Interviewer: The target is the BRCT domain of Prochlorococcus marinus DNA ligase: QEKLQFSGKTFVITGTMPSLSRANLEELIEREGGKVNSSVSSKTNYLVAGEKPGNKLKKAKELGIKVINEQELMTLISN

The starting antibody Fv is: VH: QVQLVQSGAEVKKPGASVKVSCKAFGYDFTGNVIHWVRQAPGQGLEWVGWIRIELDSTRYAQKFQGRVTMTRDTSISTAYMELSRLRSDDTAVYYCARASLVGGRKKISWGQGTMVTVSS VL: DIQMTQSPSSVSASVGDRVTIACQASQYIYYFLNWYQQRPGKAPQLLIYKADRLASGVPSRFSGSGSGTDFTLTINSLQPEDFATYYCQQLFISPHTFGGGTKLEIK

This is the structural model for those sequences.
Amino acid sequence: QEKLQFSGKTFVITGTMPSLSRANLEELIEREGGKVNSSVSSKTNYLVAGEKPGNKLKKAKELGIKVINEQELMTLISN
Amino acid sequence: QVQLVQSGAEVKKPGASVKVSCKAFGYDFTGNVIHWVRQAPGQGLEWVGWIRIELDSTRYAQKFQGRVTMTRDTSISTAYMELSRLRSDDTAVYYCARASLVGGRKKISWGQGTMVTVSS
Amino acid sequence: DIQMTQSPSSVSASVGDRVTIACQASQYIYYFLNWYQQRPGKAPQLLIYKADRLASGVPSRFSGSGSGTDFTLTINSLQPEDFATYYCQQLFISPHTFGGGTKLEIK
């Protein structure tokens, strides 16, 4: 059984990242088998939040979804 | 054992198109990301793009944008790369490749390569 | 696009030698760097991923180091099967560019 690191994982990106564009961040996630959705749901595994994350951050907190920043995402990908 | 088998060599004239197939023999084709890499004779490796099989989503190197299309057919576990408006400098061996984890370490499986020759 | 510069373009060495090959990125790529070995007429094979992680099935005489922009592949105690061409590749931002290659030849 051989699976990519983010196989079966869903992400939502919100706000402005300090160094990466949204498109670049989506590519990094997708290359590792993850799925990037436009909206937060109870099935979301991670919210990647930058500056000015808006209502998506609030919804993620309400649903108990793990919130990470750009640096934390880079750490996850490194493993 | 996971294996990628590519279609046979092609000889094309400038202006034509070529479609290279890459059939996967493995457990989880839909969870794969298939990369395409080419190598002109006597030259180095050049990344063409990738396709994420599950979502049918693609990324292409800028120089191929507008000329390359990567697709897949999940019913036969096959990925495709089509390159149009061929030029002589598109002559190369084209490889497909997939990444996976084996015992917690990365492994890349490569197709055997498809030689595409573009000559007038 | 991120340019990947390999040096040297070729190196001659003997069995048993220690060889280092350098790869420099034109911008910061963190640790998103792979090393490949390619023998003539064959597809490339992954040696090192994430700059310093040994790929599955690769002998421990291969090692990688570096981060950011400067990366090194080291081969300790060179074996006859190691005479090949070596490529680095960045996987940080599309396109996933390769270095120009380093041909390792028997002295």
């Amino acid at each position: 059984q051989e699976k990519l690191q983010f196989s079966g994982k869903t992400f939502v990106i919100t706000g402005t990242m300090p160094s990466l564009s949204r498109a670049n961040l989506e590519e990094l996630i997708e290359r590792e088998g993850g799925k990037v959705n436009s909206s937060v749901s109870s099935k979301t595994n991670y919210l990647v939040a930058g500056e000015k994350p808006g209502n998506k951050l609030k919804k993620a907190k309400e649903l108990g979804i793990k919130v990470i920043n750009e640096q934390e995402l880079m750490t996850l990908i490194s493993n | 054992q996971v294996q990628l088998v590519q279609s046979g060599a092609e000889v094309k004239k400038p202006g034509a198109s070529v479609k290279v197939s890459c059939k996967a023999f493995g457990y989880d084709f839909t969870g794969n990301v298939i990369h395409w890499v080419r190598q002109a004779p006597g030259q180095g490796l050049e990344w063409v793009g990738w396709i994420r099989i599950e979502l049918d989503s693609t990324r292409y190197a800028q120089k191929f944008q507008g000329r390359v299309t990567m697709t897949r057919d999940t019913s036969i576990s096959t990925a495709y790369m089509e390159l149009s408006r061929l030029r002589s400098d598109d002559t190369a061996v084209y490889y497909c490749a997939r990444a996976s984890l084996v015992g917690g370490r990365k492994k890349i499986s490569w197709g055997q390569g498809t030689m595409v020759t573009v000559s007038s | 696009d991120i340019q990947m510069t390999q040096s040297p373009s070729s190196v001659s060495a003997s069995v048993g030698d220690r060889v280092t090959i350098a790869c420099q990125a034109s911008q910061y790529i963190y640790y998103f760097l792979n090393w490949y070995q390619q023998r003539p007429g064959k597809a490339p094979q992954l040696l090192i991923y994430k700059a310093d992680r040994l790929a599955s099935g690769v002998p421990s005489r291969f090692s990688g180091s570096g981060s950011g922009t400067d990366f090194t592949l080291t081969i300790n105690s060179l074996q006859p099967e190691d005479f090949a061409t070596y490529y680095c590749q960045q996987l940080f931002i599309s396109p996933h560019t390769f270095g120009g290659g380093t041909k390792l030849e028997i002295k």

Where does it sit?

Designer: It covers the target's N-terminus, the helix carrying Glu27, Glu30 and Arg31, the following turn, and the C-terminal stretch from Met74 to Asn79. All structures and binding outcomes here are computed, not measured. H: and L: mark heavy- and light-chain residues, numbered sequentially along each chain; target residues have no prefix.

Interviewer: Does H:Tyr27 to Trp compromise binding?

Designer: No, predicted binding is intact. The tyrosine rests against Gln1 and tryptophan finds no lasting partner, so that contact seems dispensable. The baseline, our best design so far, stays unchanged.

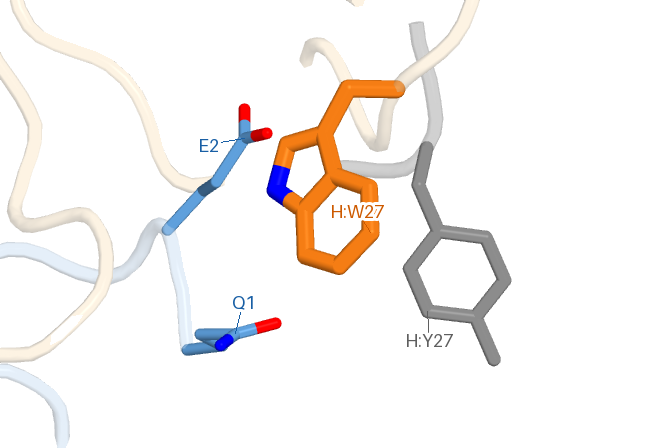
H:Tyr27 to Trp near Gln1 and Glu2, with the old side chain gray, the new one orange and target residues blue. Each close-up shows one of several predicted models, with close polar atoms joined by dashes; only those that persist from model to model count as bonds in the text.

Interviewer: I only have budget for improvements. Does H:Lys106 to Asn qualify?

Designer: It doesn't; modelled binding is flat. This CDR-H3 lysine only grazes Glu32, so asparagine, with no stable contact, appears to give up little.

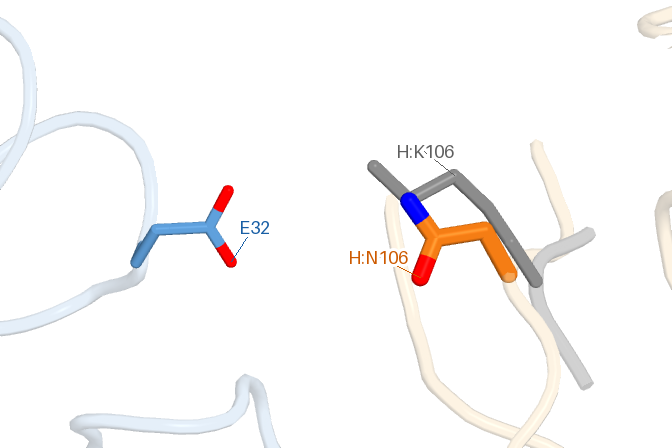
H:Lys106 to Asn near Glu32.

Interviewer: Give me a verdict on H:Ser100 to Val, H:Leu101 to Met and L:Phe92 to Leu together.

Designer: Improvement, as predicted, making this the baseline. H:Val100 still touches Glu2 but loses serine's hydrogen bond. H:Met101 forms a backbone-to-backbone bond with Lys3 and lies against Ser78, where leucine only skimmed the N-terminus. L:Leu92 keeps the Leu20 contact. No single mutation can take the credit.

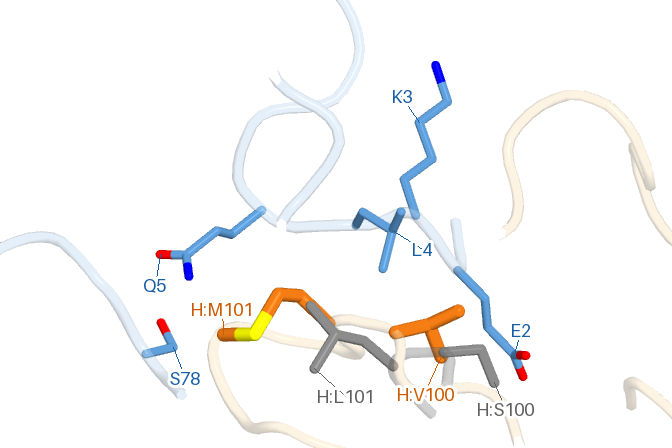
H:Ser100 to Val and H:Leu101 to Met near Glu2, Lys3 and Ser78.

Interviewer: Tell me if H:Lys106 to Tyr compromises binding.

Designer: Yes, predicted binding weakens. In this baseline the lysine touches Asn79 and bonds to its backbone, while tyrosine bonds to Glu32 instead. A flexible, positive side chain may suit the target's C-terminus better than a ring.

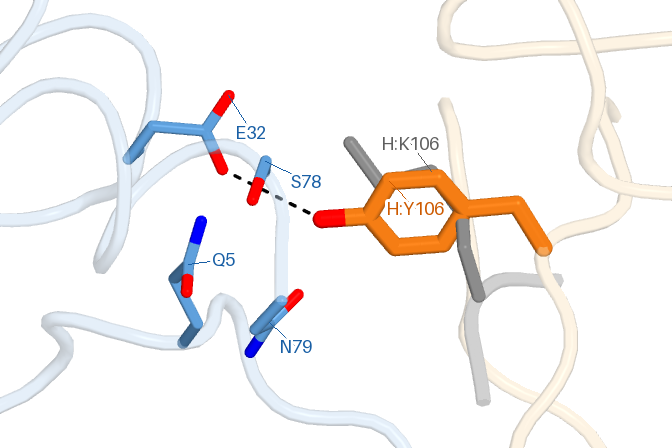
H:Lys106 to Tyr near Glu32 and Asn79.

Interviewer: Does H:Gly31 to Glu earn a place in the budget?

Designer: It does; computed binding goes up, and it joins the baseline. Glycine in CDR-H1 scarcely reaches Leu4, whereas glutamate hydrogen-bonds to Ser7. New light-chain bonds to Asn24 and Asn79 may also contribute.

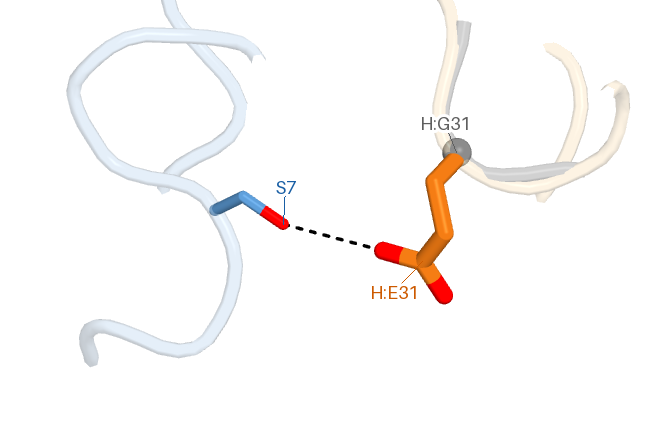
H:Gly31 to Glu near Ser7.

Interviewer: Describe L:Leu92 to Lys.

Designer: Decline, and a large predicted one. The CDR-L3 leucine sits against Leu20 and bonds through its backbone to Asn24. With lysine, no reliable placement emerges, possibly because charge is poorly tolerated on that nonpolar patch.

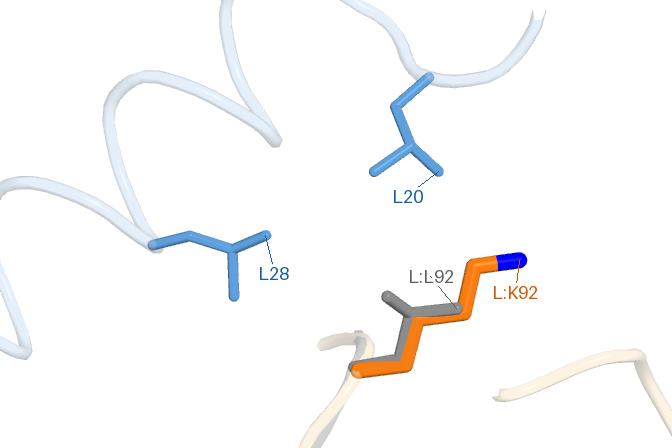
L:Leu92 to Lys, laid onto the earlier pose, near Leu20 and Leu28.

Interviewer: Does H:Arg52 to Ile harm binding?

Designer: Yes, severely in the model. This CDR-H2 arginine donates hydrogen bonds to the backbone of Glu30, Gly33 and Gly34. Isoleucine's side chain cannot, and the antibody docks differently, putting it against Leu76.

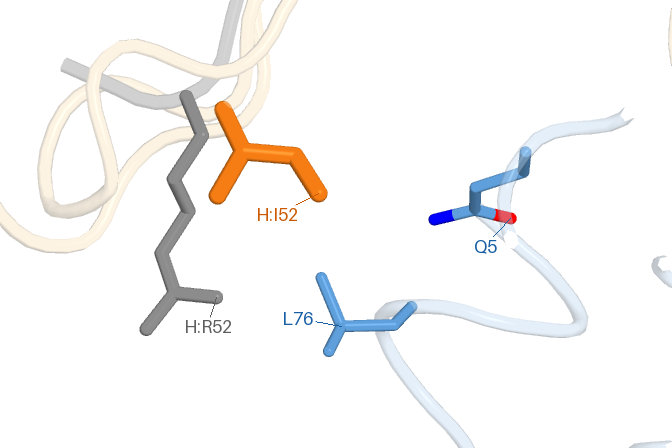
H:Arg52 to Ile near Gln5 and Leu76, with the old binder laid onto the new pose.

Interviewer: Is a candidate with H:Glu54 to Arg, L:Tyr31 to Gln and L:Phe32 to Trp worth funding?

Designer: No; expected binding falls sharply. H:Arg54 loses the salt bridge to Lys35, and L:Gln31 loses a backbone bond to Asn79. L:Trp32 keeps phenylalanine's contacts with Leu28, Met74 and Ile77. The charge reversal is a plausible cause, but it isn't isolated.

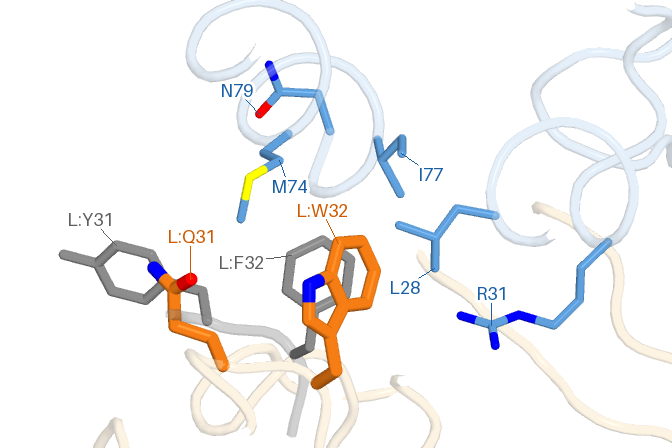
L:Tyr31 to Gln and L:Phe32 to Trp near Leu28, Met74, Ile77 and Asn79.

Interviewer: A verdict on H:Asn32 to Tyr, L:Phe32 to Ser and L:Ser94 to Asn?

Designer: Improvement, by prediction, and all three enter the baseline. Where asparagine only brushed Leu4, H:Tyr32 lies along Glu2, Lys3 and Leu4 and bonds to Glu2's backbone. L:Asn94 keeps the hydrogen bond to Glu27 and adds packing. L:Ser32 surrenders the hydrophobic contacts, while nearby L:Tyr30 picks up Glu70 and Gln71, and H:Glu31 loses Ser7. The gains apparently outweigh the losses as a set.

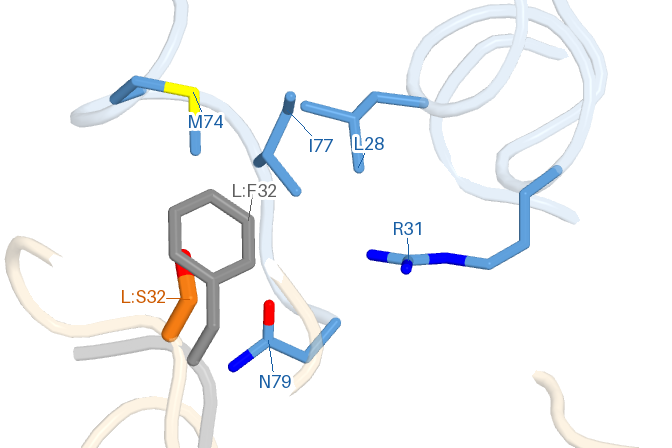
L:Phe32 to Ser near Leu28, Met74, Ile77 and Asn79.

Interviewer: Tell me if H:Trp50 to Asn compromises binding.

Designer: Yes, the predicted loss is large. The CDR-H2 tryptophan spans Glu27, Glu30 and Arg31, while asparagine hardly reaches Arg31. L:Asn94 also lets go of Glu27. The broad ring probably matters because it covers the carbon stems of those charged side chains.

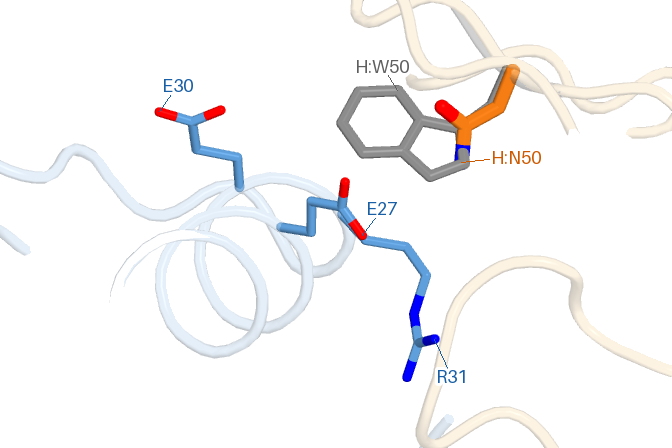
H:Trp50 to Asn near Glu27, Glu30 and Arg31.

Interviewer: Do H:Val33 to Leu, H:Met101 to Phe and L:Leu33 to Phe together qualify for my budget?

Designer: They don't; computed binding is flat. H:Leu33 makes firmer contact with Arg31, but H:Phe101 keeps only Ser78, losing Gln5 and the Lys3 bond. L:Phe33, like leucine, merely grazes Asn79. The effects may cancel.

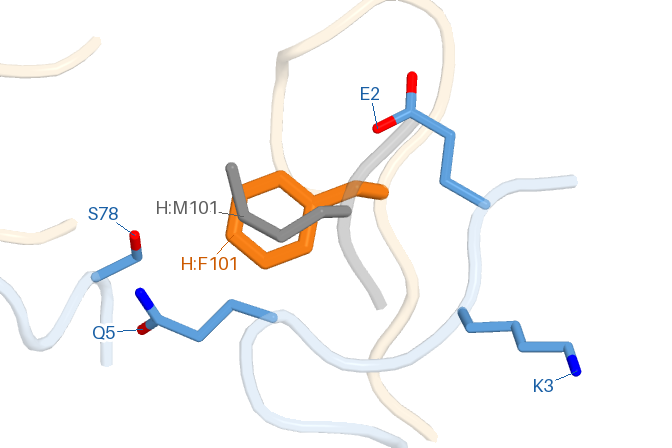
H:Met101 to Phe near Lys3, Gln5 and Ser78.

Interviewer: H:Val33 to Ala?

Designer: Decline, a steep one in the model. Valine only brushes Leu4, Glu30 and Arg31, so losing those contacts hardly explains it. With alanine, neighbouring H:Tyr32 loses packing against Glu2 and Lys3, and H:His35 against Arg31, suggesting that valine supports them.

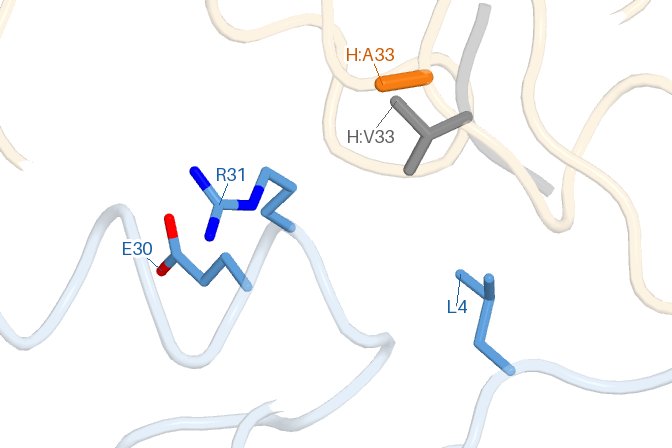
H:Val33 to Ala near Leu4, Glu30 and Arg31.

Interviewer: Does combining H:Trp50 to Lys, H:Met101 to Gln and L:Leu91 to Trp compromise binding?

Designer: Yes, predicted binding is far weaker. H:Lys50 replaces the ring's packing with a positive charge near Arg31, which probably repels it. H:Gln101 loses methionine's contacts, L:Trp91 keeps Arg31 but not Asn79, and the antibody shifts. The blame can't be apportioned.

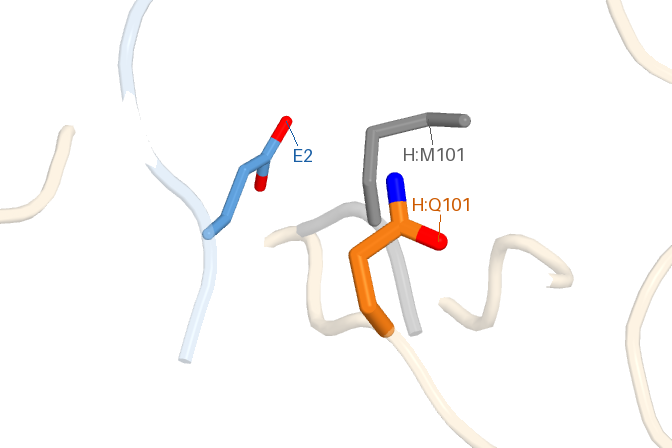
H:Met101 to Gln near Glu2, with the old binder laid onto the new pose.

Interviewer: On the current baseline, would H:Arg52 to Ile merit funding?

Designer: No; modelled binding again drops steeply. Without arginine's three backbone partners, there is no trustworthy pose this time. Two backgrounds now suggest that it anchors the antibody.

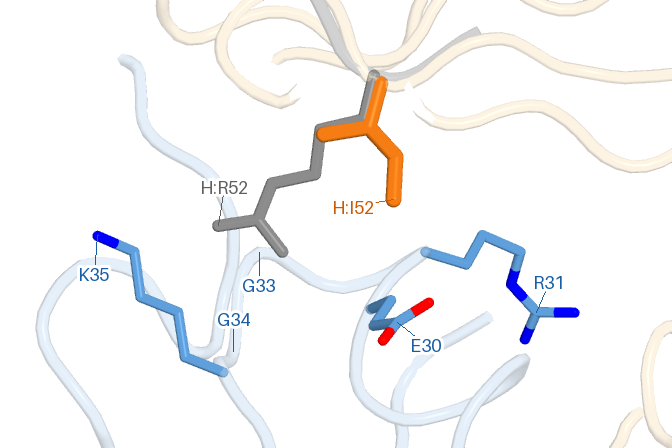
H:Arg52 to Ile, laid onto the earlier pose, near Glu30, Gly33 and Gly34.

Interviewer: Sum up L:Asn94 to Gly.

Designer: Decline, as computed. Glycine gives up the hydrogen bond and packing with Glu27, and L:Leu92 loses its bond to Asn24, perhaps because the loop loosens.

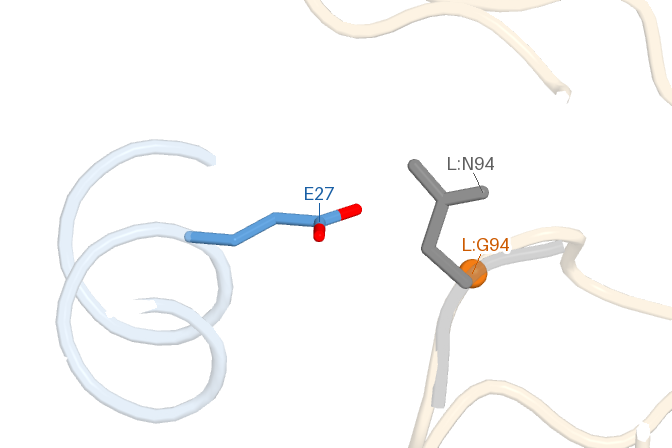
L:Asn94 to Gly near Glu27.

Interviewer: Does binding suffer with L:Leu91 to Glu, L:Leu92 to Trp and L:Ile93 to Val?

Designer: Yes, heavily, the prediction says. L:Glu91 keeps the backbone bond to Arg31 but loses leucine's packing against Arg31 and Asn79. L:Trp92 still touches Leu20 and Met74 but drops the Asn24 bond, and L:Val93 trades Leu20 for Asn24. Other contacts with Ser78 and Asn79 vanish too, so the set may loosen the hold on the C-terminus.

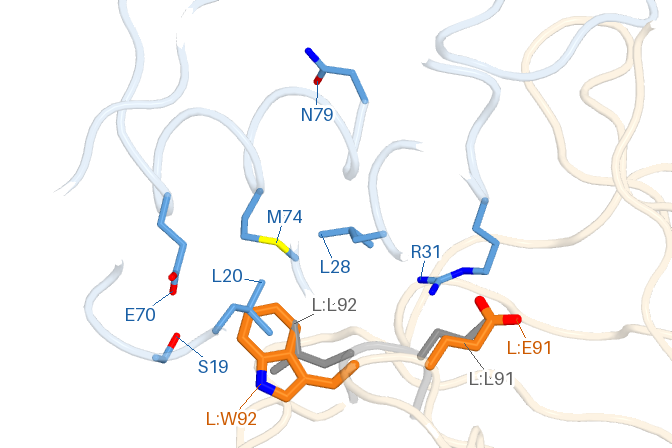
L:Leu91 to Glu and L:Leu92 to Trp near Leu20, Arg31, Met74 and Asn79.

Interviewer: Does L:Lys50 to Asp make the budget?

Designer: It doesn't; expected binding is about level. The CDR-L2 lysine bonds to Thr75's backbone. Aspartate instead touches Ser78 and bonds to Asn79, while L:Asn34 loses its own Asn79 bond. It looks like an even exchange.

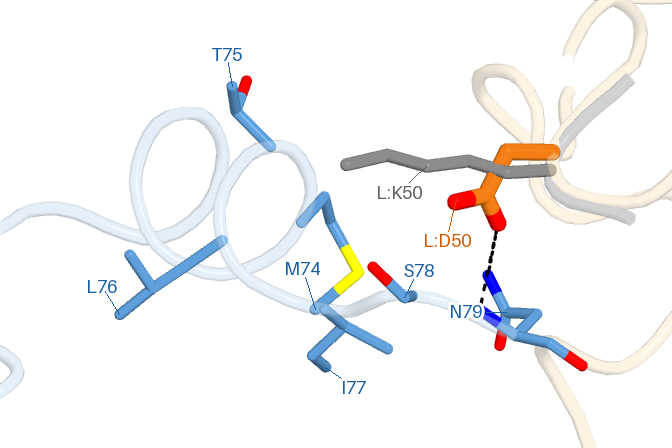
L:Lys50 to Asp near Thr75, Ser78 and Asn79.

Interviewer: What is your word for L:Tyr49 to Asn?

Designer: Improvement, in the prediction, and it becomes the baseline. This framework tyrosine leans on Ser78, whereas asparagine hydrogen-bonds to its backbone. L:Asn34 now bonds to Asn79's backbone too. A small polar side chain may fit this tail better.

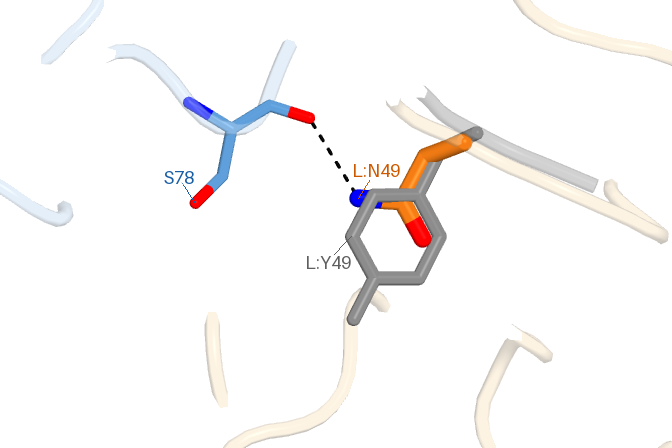
L:Tyr49 to Asn near Ser78.

Interviewer: Which candidate is best overall?

Designer: That one, with predicted binding far better than the start. It carries the mutations to H:Glu31, H:Tyr32, H:Val100, H:Met101, L:Ser32, L:Asn49, L:Leu92 and L:Asn94: VH: QVQLVQSGAEVKKPGASVKVSCKAFGYDFTEYVIHWVRQAPGQGLEWVGWIRIELDSTRYAQKFQGRVTMTRDTSISTAYMELSRLRSDDTAVYYCARAVMVGGRKKISWGQGTMVTVSS VL: DIQMTQSPSSVSASVGDRVTIACQASQYIYYSLNWYQQRPGKAPQLLINKADRLASGVPSRFSGSGSGTDFTLTINSLQPEDFATYYCQQLLINPHTFGGGTKLEIK

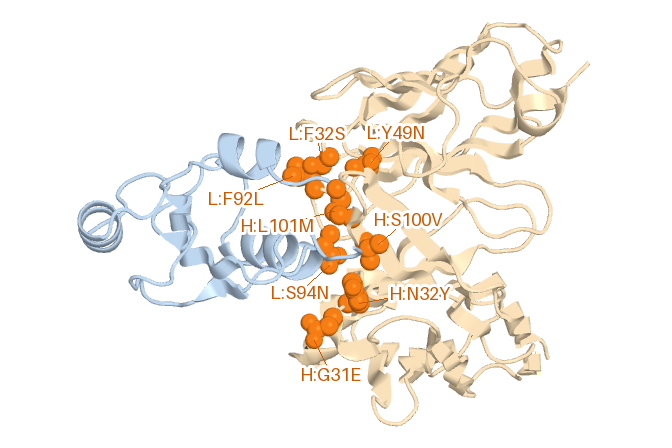
The whole final complex, with the target pale blue, the binder pale orange and side chains that differ from the start as orange spheres.

Interviewer: What does this target want from a binder?

Designer: At the helix and turn, the predictions favor a broad aromatic at H:50, arginine at H:52 bonding to the backbone, and valine over alanine at H:33. From the light chain, they favor leucines at L:91 and L:92 and a hydrogen-bonding partner for Glu27 at L:94. Along the N-terminus they favor H:Tyr32 and H:Met101, though each arrives with other mutations. At the C-terminus, they favor a small amide at L:49 that reaches the backbone.

They argue against shrinking H:33, H:50 or L:94, putting isoleucine at H:52, lysine at L:92 or tyrosine at H:106.